Q: The target is the ribonuclease P protein component from Actinomycetota: MMPAKYRLRRRGDVAHVLSKGKKTPSGSVVLHWLPQTNSEVSQVAFTVSKKVGNSVQRHRVTRVLRHIMMTEITQLNNPKAIVVRALSNAASTPTENLKRDIQTGISKVNANV
The starting antibody Fv, numbered sequentially along each chain, is: VH: EVQLVESGGGVVQPGRSLRLSCAASGFTFSDYFMHWVRQAPGKGPEWVAVIDDEGDEAHSADSVKGRFTISRDNSFNTLYLQMNSLGPEDTAVYYCARDPGDTPDDDEDSYRSFWGQGTLVTVSS VL: QSVLTQPPSVSGAPGQRVTISCTGSSSIKLIDGYFHWYQQLPGRAPKLLIFDANKRPSGVPDRFSGSKSGTSASLAITGLQTEDEAYYYCQSIDANKAQAVFGGGTKVTVL

The predicted pose of the binder on its target:
């Protein structure tokens, strides 16, 4: 499981990032992000809405995205508060392609200083 | 300690109904997807149904679809299986199981997949 | 047609290595995302042995390991011991149908 220090837990913070954050689309996900003000490290949350699929498909997507971000969150060049929002095509996206989408998205976030 | 205790099994005639219950304790029941799995005498396990953590969606095996309904009550930490139109092919031990996909890497005892001891359903004419 | 195929039995002497295969149908990606192994001792409920193809829960000896490739997965038991004599089942999920499925099981016999 992702360590607690990397989790964006407060409901208000998640909602704030979704509503006010920059949006970086990448394949099957959109990264919503803001500079981090509440932690010395980046923090991430995930949203996988019912548009993505049935509960098993959403559960798979969430688990896979969490596992990918466990290693990829340290690749952010400056602390960010990030919400990874799954798009409807995420349910049919293989694990390796979800990983590529996250890696590509993080590169784009890093380039947008 | 994590515990799952099934009840409601017994001997019934074909065409009848039964309702199984599973009392959960020792973990935060509302955080987990839950399953029913059955095992006929001398055979391997057969997955029966799953329900998501909030009870919003449920899915079942083709062999029981339309006859069995999984449900849960998170207020009472209880999982249910309503079994209608029972036939001899439904004779099995029925296990309540916590979804193994919810097990985190860093919490060994609280997050392990856990099965109950089972309750026997016998459909006999 | 979600079917997980396992050999019906394997055997080995104490101290040896045995492997158990589990193969999904070629038209269905049953292995991607959710793949687990269970051990079932006589008269007992199945017990989780390996989750997500290769992760070992705490309390499971490190002589048990798992791997996967494509639509196929393998459970390995090294340093085989007499208490390892049991049935072993693989499990996967068909995410499109939201249905789990177990393999037919493999009996491990310790000679």
């Amino acid at each position: 499981m992702m360590p607690a220090k990397y989790r964006l837990r407060r409901r208000g913070d998640v909602a704030h990032v979704l509503s006010k954050g920059k949006k970086t689309p990448s394949g099957s996900v959109v990264l919503h992000w803001l500079p981090q003000t509440n932690s010395e490290v980046s923090q991430v949350a995930f949203t996988v809405s019912k548009k993505v699929g049935n509960s098993v498909q959403r559960h798979r997507v969430t688990r896979v995205l969490r596992h990918i971000m466990m290693t990829e969150i340290t690749q952010l060049n400056n602390p960010k508060a990030i919400v990874v929002r799954a798009l409807s095509n995420a349910a049919s996206t293989p694990t390796e392609n979800l990983k590529r989408d996250i890696q590509t998205g993080i590169s784009k976030v890093n380039a947008n200083v | 300690e994590v515990q799952l205790v099934e009840s409601g099994g017994g001997v019934v005639q074909p065409g009848r109904s039964l309702r199984l219950s599973c009392a959960a304790s020792g973990f935060t029941f509302s955080d987990y997807f839950m399953h029913w799995v059955r095992q006929a005498p001398g055979k391997g396990p057969e997955w029966v149904a799953v329900i998501d953590d909030e009870g919003d969606e449920a899915h079942s095996a083709d062999s029981v679809k339309g006859r069995f309904t999984i449900s849960r009550d998170n207020s009472f930490n209880t999982l249910y299986l309503q079994m209608n139109s029972l036939g001899p092919e439904d004779t099995a031990v029925y296990y309540c199981a916590r979804d193994p996909g919810d097990t985190p890497d860093d919490d060994e005892d609280s997050y392990r997949s856990f099965w109950g001891q089972g309750t026997l359903v016998t459909v006999s004419s | 047609q979600s079917v997980l195929t396992q050999p019906p039995s394997v055997s080995g002497a104490p101290g040896q290595r045995v492997t158990i295969s589990c193969t999904g149908s070629s038209s269905i990606k049953l292995i991607d995302g959710y793949f687990h192994w269970y051990q079932q001792l006589p008269g007992r409920a199945p017990k989780l042995l390996i989750f997500d193809a290769n992760k070992r829960p705490s309390g499971v000896p490190d002589r048990f390991s798992g791997s996967k490739s494509g639509t196929s997965a393998s459970l390995a038991i090294t340093g085989l011991q007499t208490e390892d004599e049991a049935y072993y089942y693989c499990q996967s999920i068909d995410a499109n149908k939201a249905q789990a499925v177990f393999g037919g099981g493999t009996k491990v016999t310790v000679l």

A: All structures and binding outcomes here are computed predictions, not assay results.

Q: VH G101 grazes target H59 and R63, and VH D106 grazes M1. Would VH G101Y with D106F give a better predicted binder?

A: No, a worse one. No reliable pose emerges, so contacts cannot explain it.

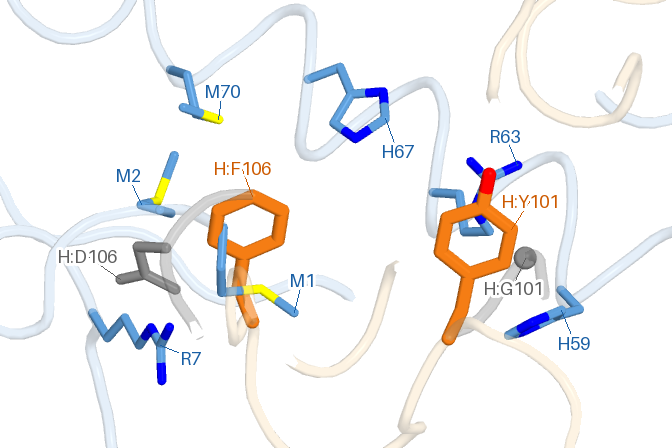
VH G101Y and D106F on the earlier pose near target M1, H59 and R63, with old side chains gray, new ones orange and target residues blue. Throughout, dashed lines are the polar contacts of just the one model drawn; a bond that most other predictions lack is treated as absent in the text.

Q: VH F33 rests against target S55, V56 and H59, while VH H59 brushes N54 through V56. VH F33E with H59L: keep or toss?

A: Toss; predicted binding worsens sharply, and the pose is uncertain. Replacing a ring with a charge may spoil the packing at target V56.

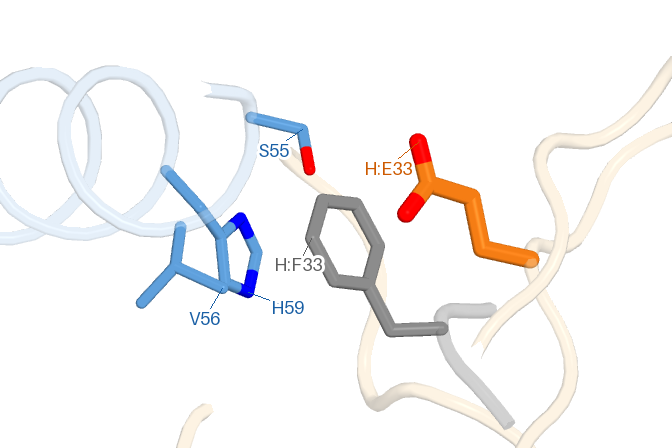
VH F33E on the earlier pose, with target S55, V56 and H59.

Q: VL A98 also touches target V56. Should VL A98S with VH H59V bind worse than the working design?

A: Yes, far worse in prediction, with no dependable pose. Either mutation could disturb the fit around that valine.

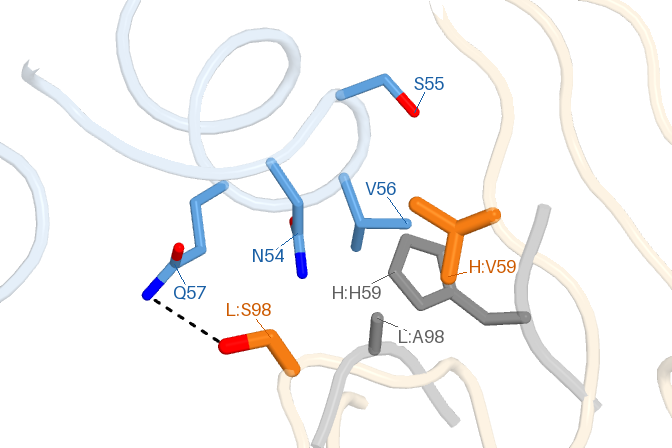
VL A98S and VH H59V beside target N54 through Q57.

Q: VL Y34 lies against target H59 and R60, hydrogen-bonding to R60's backbone. What happens with VL Y34W plus VH G101S and D106S, at those two lightly touching positions?

A: Binding likely stays put. VL W34 loses the bond but adds target R63, which VH S101 also meets, perhaps an even trade. VH S106 still grazes M1.

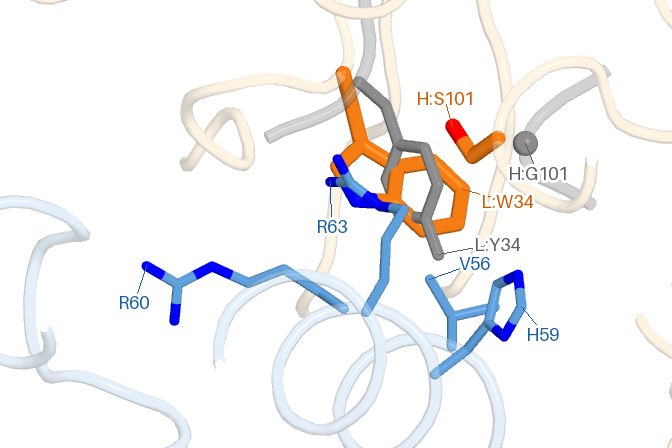
VL Y34W and VH G101S near target H59, R60 and R63.

Q: Both VH F33 and VL A98 contact target V56. Is VH F33S with VL A98S expected to keep, gain or lose binding?

A: Likely to lose a great deal. The pose is unresolved, but small polar serines probably cover a valine poorly.

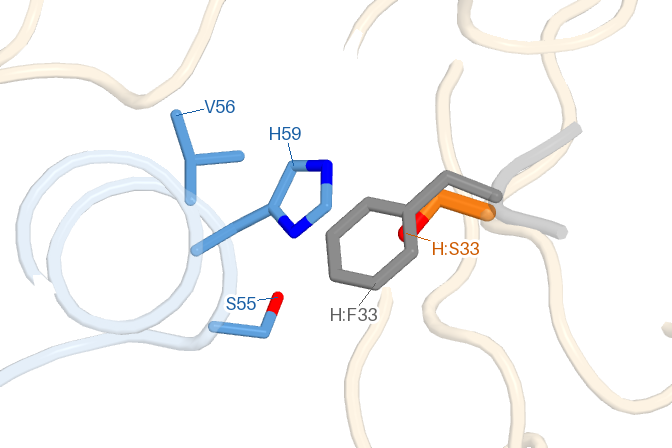
VH F33S on the earlier pose, with target S55, V56 and H59.

Q: VL D32 salt-bridges target R60 and hydrogen-bonds to T95. Would VL D32L, with VH H59R beside target S55, give a better binder?

A: No, a far worse one is predicted, without a trustworthy pose. Leucine's side chain can make neither bond, and an added arginine may be repelled by this basic surface.

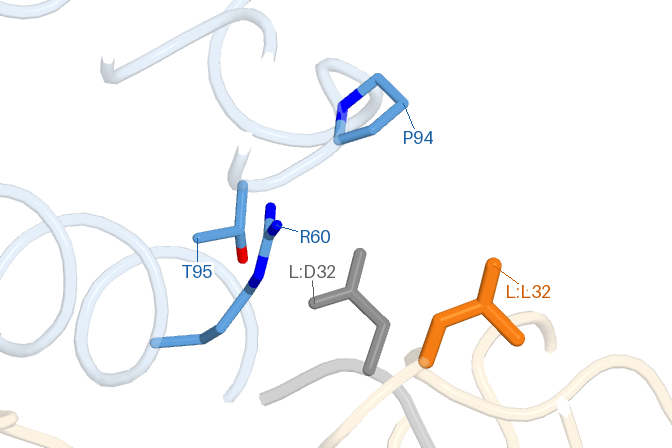
VL D32L on the earlier pose, with target R60, P94 and T95.

Q: Target R63 hydrogen-bonds to VL G33's backbone and salt-bridges VL D52. VL G33W with D52E: keep or toss?

A: Either; predicted binding is about equal, so the working design stays. The pose shifts, and VL W33 covers target R60, R63 and V64. That may offset losing the salt bridge and the hydrogen bonds from VL D32 and Y34.

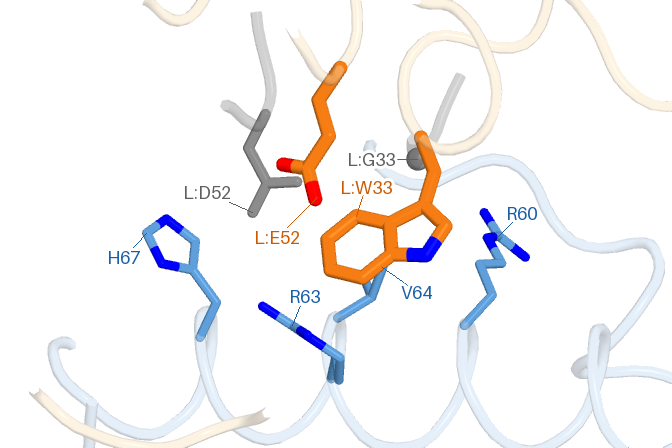
VL G33W and D52E near target R60, R63 and V64.

Q: VH P100 has no steady contact, VH D102 hydrogen-bonds to target H59, and VL A95 skims N54 and Q57. Should VH P100L and D102P with VL A95Y bind worse?

A: No, it should bind better, and it becomes the working design. VL Y95 lies across target V56, Q57 and R60, its backbone bonding to N54. VH L100 meets R63 and bonds to target H59 through its backbone, while VH P102 touches only lightly. The wider coverage probably helps, though no mutation is isolated.

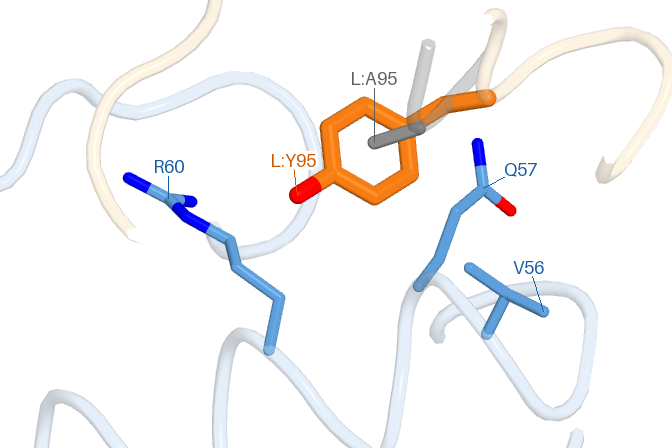
VL A95Y with target V56, Q57 and R60.

Q: Next to VH L100 and its new contacts, VH D99 grazes target H59. What happens with VH D99Y and L100R?

A: Binding likely falls steeply, with no credible pose. Removing an acid and adding a base near target R63 may be unfavorable.

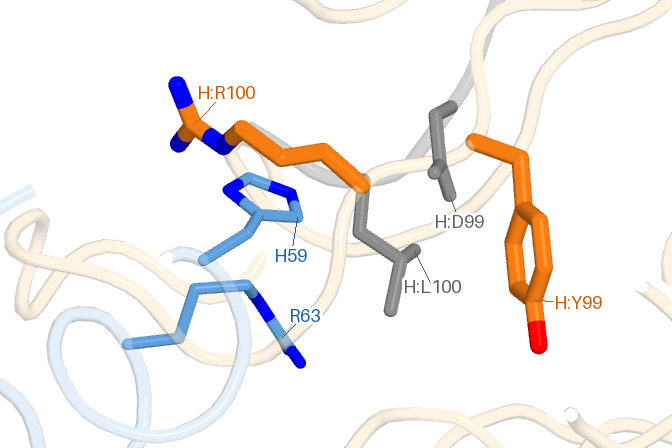
VH D99Y and L100R on the earlier pose, with target H59 and R63.

Q: VH D52 sits against target S55, and VH G101's backbone now bonds to R63. Is VH D52N with G101Y expected to keep, gain or lose binding?

A: Likely to gain, and both carry forward. VH N52 only brushes S55. VH Y101 takes over L100's contacts with target H59 and R63, and VH T103 gains a backbone bond to R66. Tyrosine can stack against arginine, but this mutation was also in an earlier losing pair, so context seems to matter.

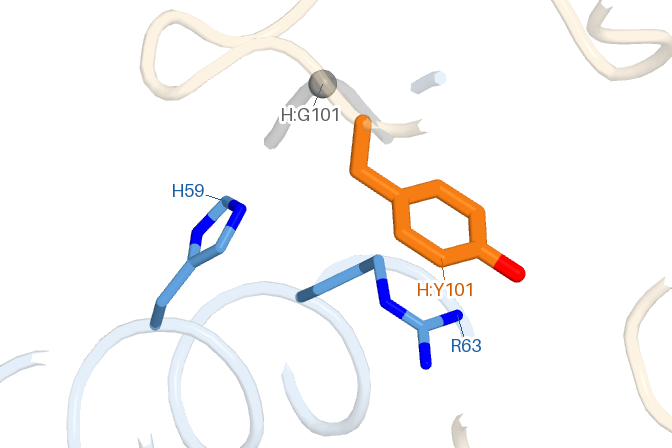
VH G101Y with target H59 and R63.

Q: VH D106 now hydrogen-bonds to target M1's backbone, VH E108 skims M1, and VL G33 skims R63. Would VH D106L and E108M with VL G33Q give a better binder?

A: No, a worse one in prediction. VL Q33 bonds to target R60 and T95, but VH L106 only grazes M1 and VH M108 loses contact. VH T103 lets go of R66, and VH D105 of M2 and R7. Loosening this loop, CDR-H3, may outweigh the gain.

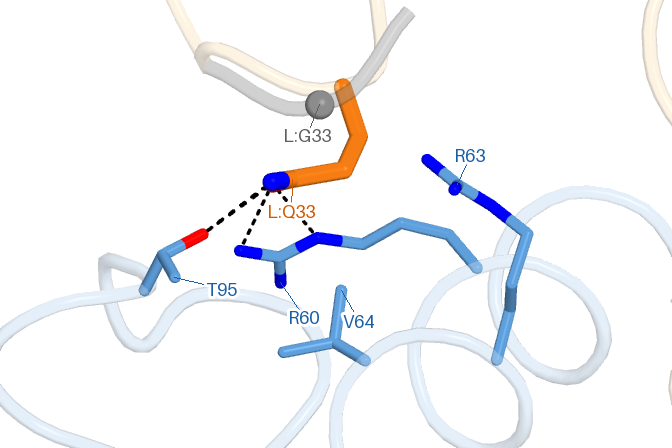
VL G33Q with target R60, R63, V64 and T95.

Q: VH D106 holds target M1, while VL Y34 now just brushes target H59, R60 and R63. VH D106R with VL Y34R: keep or toss?

A: Keep; predicted binding improves greatly, making this the working design. VH R106 only grazes M1, and VL R34 only grazes T95. VH D107 now bonds to M1's backbone, VH Y101 leans on target H59, and VL I31 reaches S92. The benefit may be indirect; these contacts hardly explain its size.

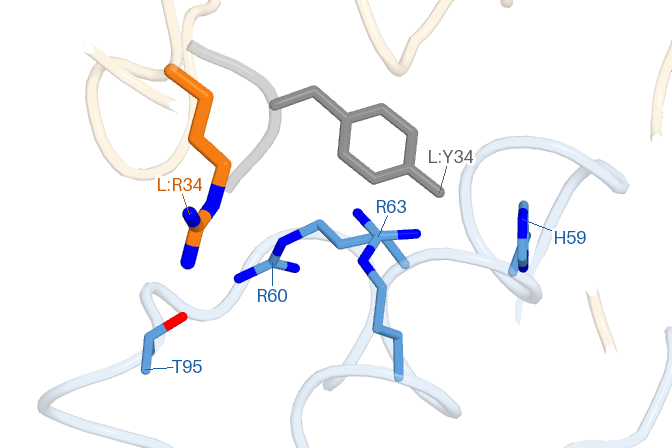
VL Y34R near target H59, R60, R63 and T95.

Q: VH F33 still covers target S55, V56 and H59, and VH D107 holds M1. Should VH F33R with D107R bind worse?

A: Yes, far worse in prediction. The binder takes a different pose, with VH R33 at target A111 and N112 and VH R107 unengaged. The basic site may repel these arginines.

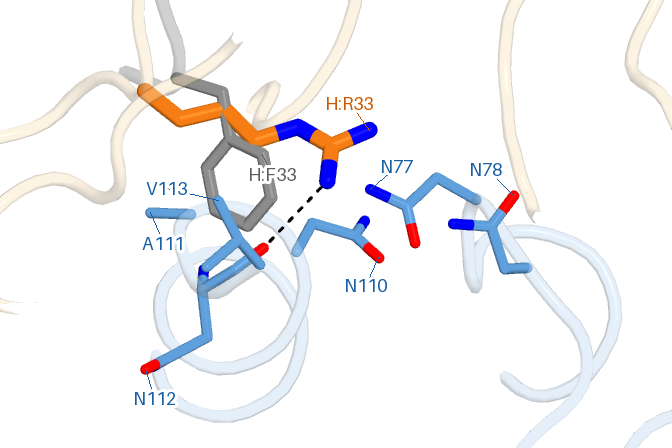
VH F33R near target A111 and N112, with the old binder laid onto the new pose.

Q: VL D32 grips target R60, P94 and T95, and VL Y95 spans V56, Q57 and R60. What happens with VL D32S and Y95S plus VH F33E at the V56 patch?

A: Binding likely drops heavily, and no firm pose appears. Two rings and a salt bridge go together, so blame cannot be divided.

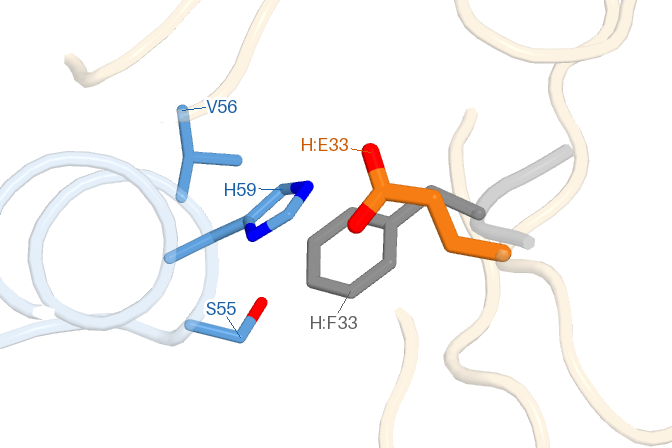
VH F33E on the earlier pose, with target S55, V56 and H59.

Q: VL I31 touches target R60 and S92. Is VL I31Y, with VH D107A at the M1 bond, expected to keep, gain or lose binding?

A: Likely to lose. VL Y31 retains only S92, VH A107 releases M1, and VH Y101 slips off target H59. Those losses plausibly account for it.

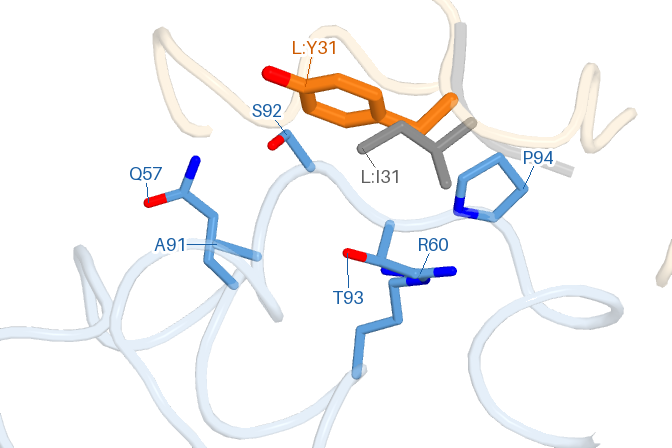
VL I31Y near target R60 and S92.

Q: VH D56 salt-bridges target K50, while VL I31 and Y95 both touch R60. Would VH D56G with VL I31L and Y95W give a better binder?

A: No, a far worse one is predicted. The bridge vanishes, VL L31 keeps only R60, and VL W95 moves to target S92 and P94, perhaps too bulky for the tyrosine's place. VL N96 also loses its bond to Q57.

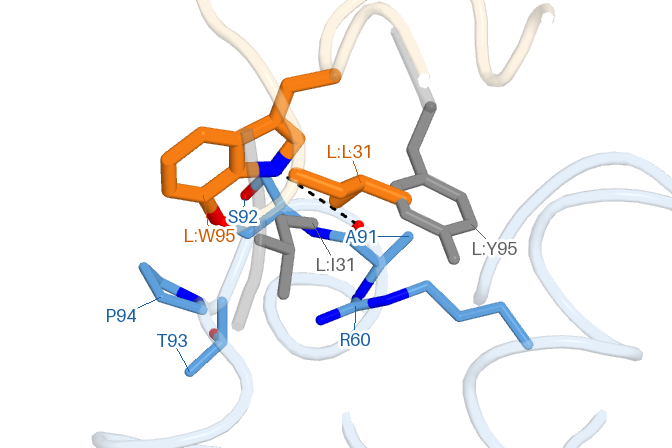
VL Y95W and I31L near target R60, S92 and P94, with the old binder laid onto the new pose.

Q: VH P104 skims target R66, VH F33 covers S55, V56 and H59, and VH D107 holds M1. VH F33Y, P104L and D107W: keep or toss?

A: Toss; predicted binding worsens greatly. VH Y33 bonds to S55's backbone but leaves V56, VH W107 trades M1 for R66 and H67, and VH L104 still skims R66. The new contacts apparently cannot replace the old.

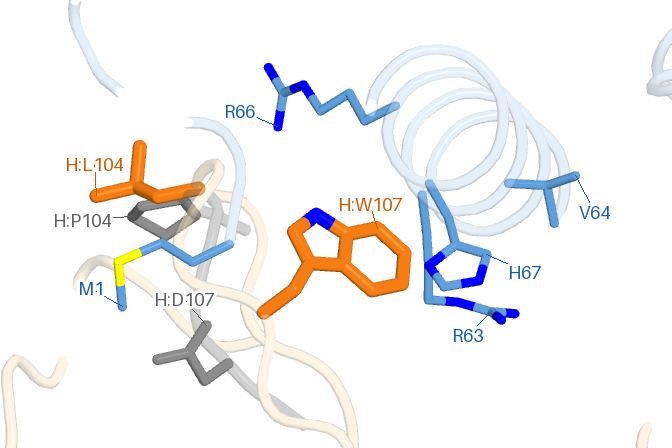
VH D107W and P104L near target M1, R66 and H67.

Q: Which design comes out best?

A: The one carrying VH D52N, P100L, G101Y, D102P and D106R with VL Y34R and A95Y. It has a confident modelled interface and is predicted to bind far better than the start: VH: EVQLVESGGGVVQPGRSLRLSCAASGFTFSDYFMHWVRQAPGKGPEWVAVINDEGDEAHSADSVKGRFTISRDNSFNTLYLQMNSLGPEDTAVYYCARDLYPTPDRDEDSYRSFWGQGTLVTVSS VL: QSVLTQPPSVSGAPGQRVTISCTGSSSIKLIDGRFHWYQQLPGRAPKLLIFDANKRPSGVPDRFSGSKSGTSASLAITGLQTEDEAYYYCQSIDYNKAQAVFGGGTKVTVL

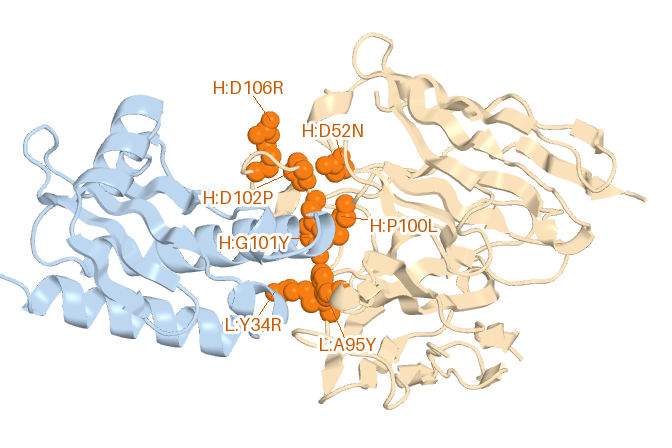
The final complex, target pale blue and binder pale orange, with side chains that differ from the start as orange spheres.

Q: What does this target want from a binder?

A: The predictions favor aromatic rings along the target helix from S55 to R63: phenylalanine at VH 33 and tyrosines at VH 101 and VL 95. Small VL A98 helps cover target V56, VL N96 bonds to Q57, and VL I31 touches R60 and S92.

They also favor acids paired with the target's bases: VH D56 with K50, VH E57 with R58, VH D105 with R7, and VL D32 with R60. VH D107 holds the backbone of target M1.

They argue against replacing VH F33, H59 or D107, or VL D32, Y95 or A98, though these mutations always came with others. Arginine accompanies a gain at lightly touching VH 106 and VL 34, but losses at VH 33, 59, 100 and 107, so avoid positive charge pointed into the basic surface.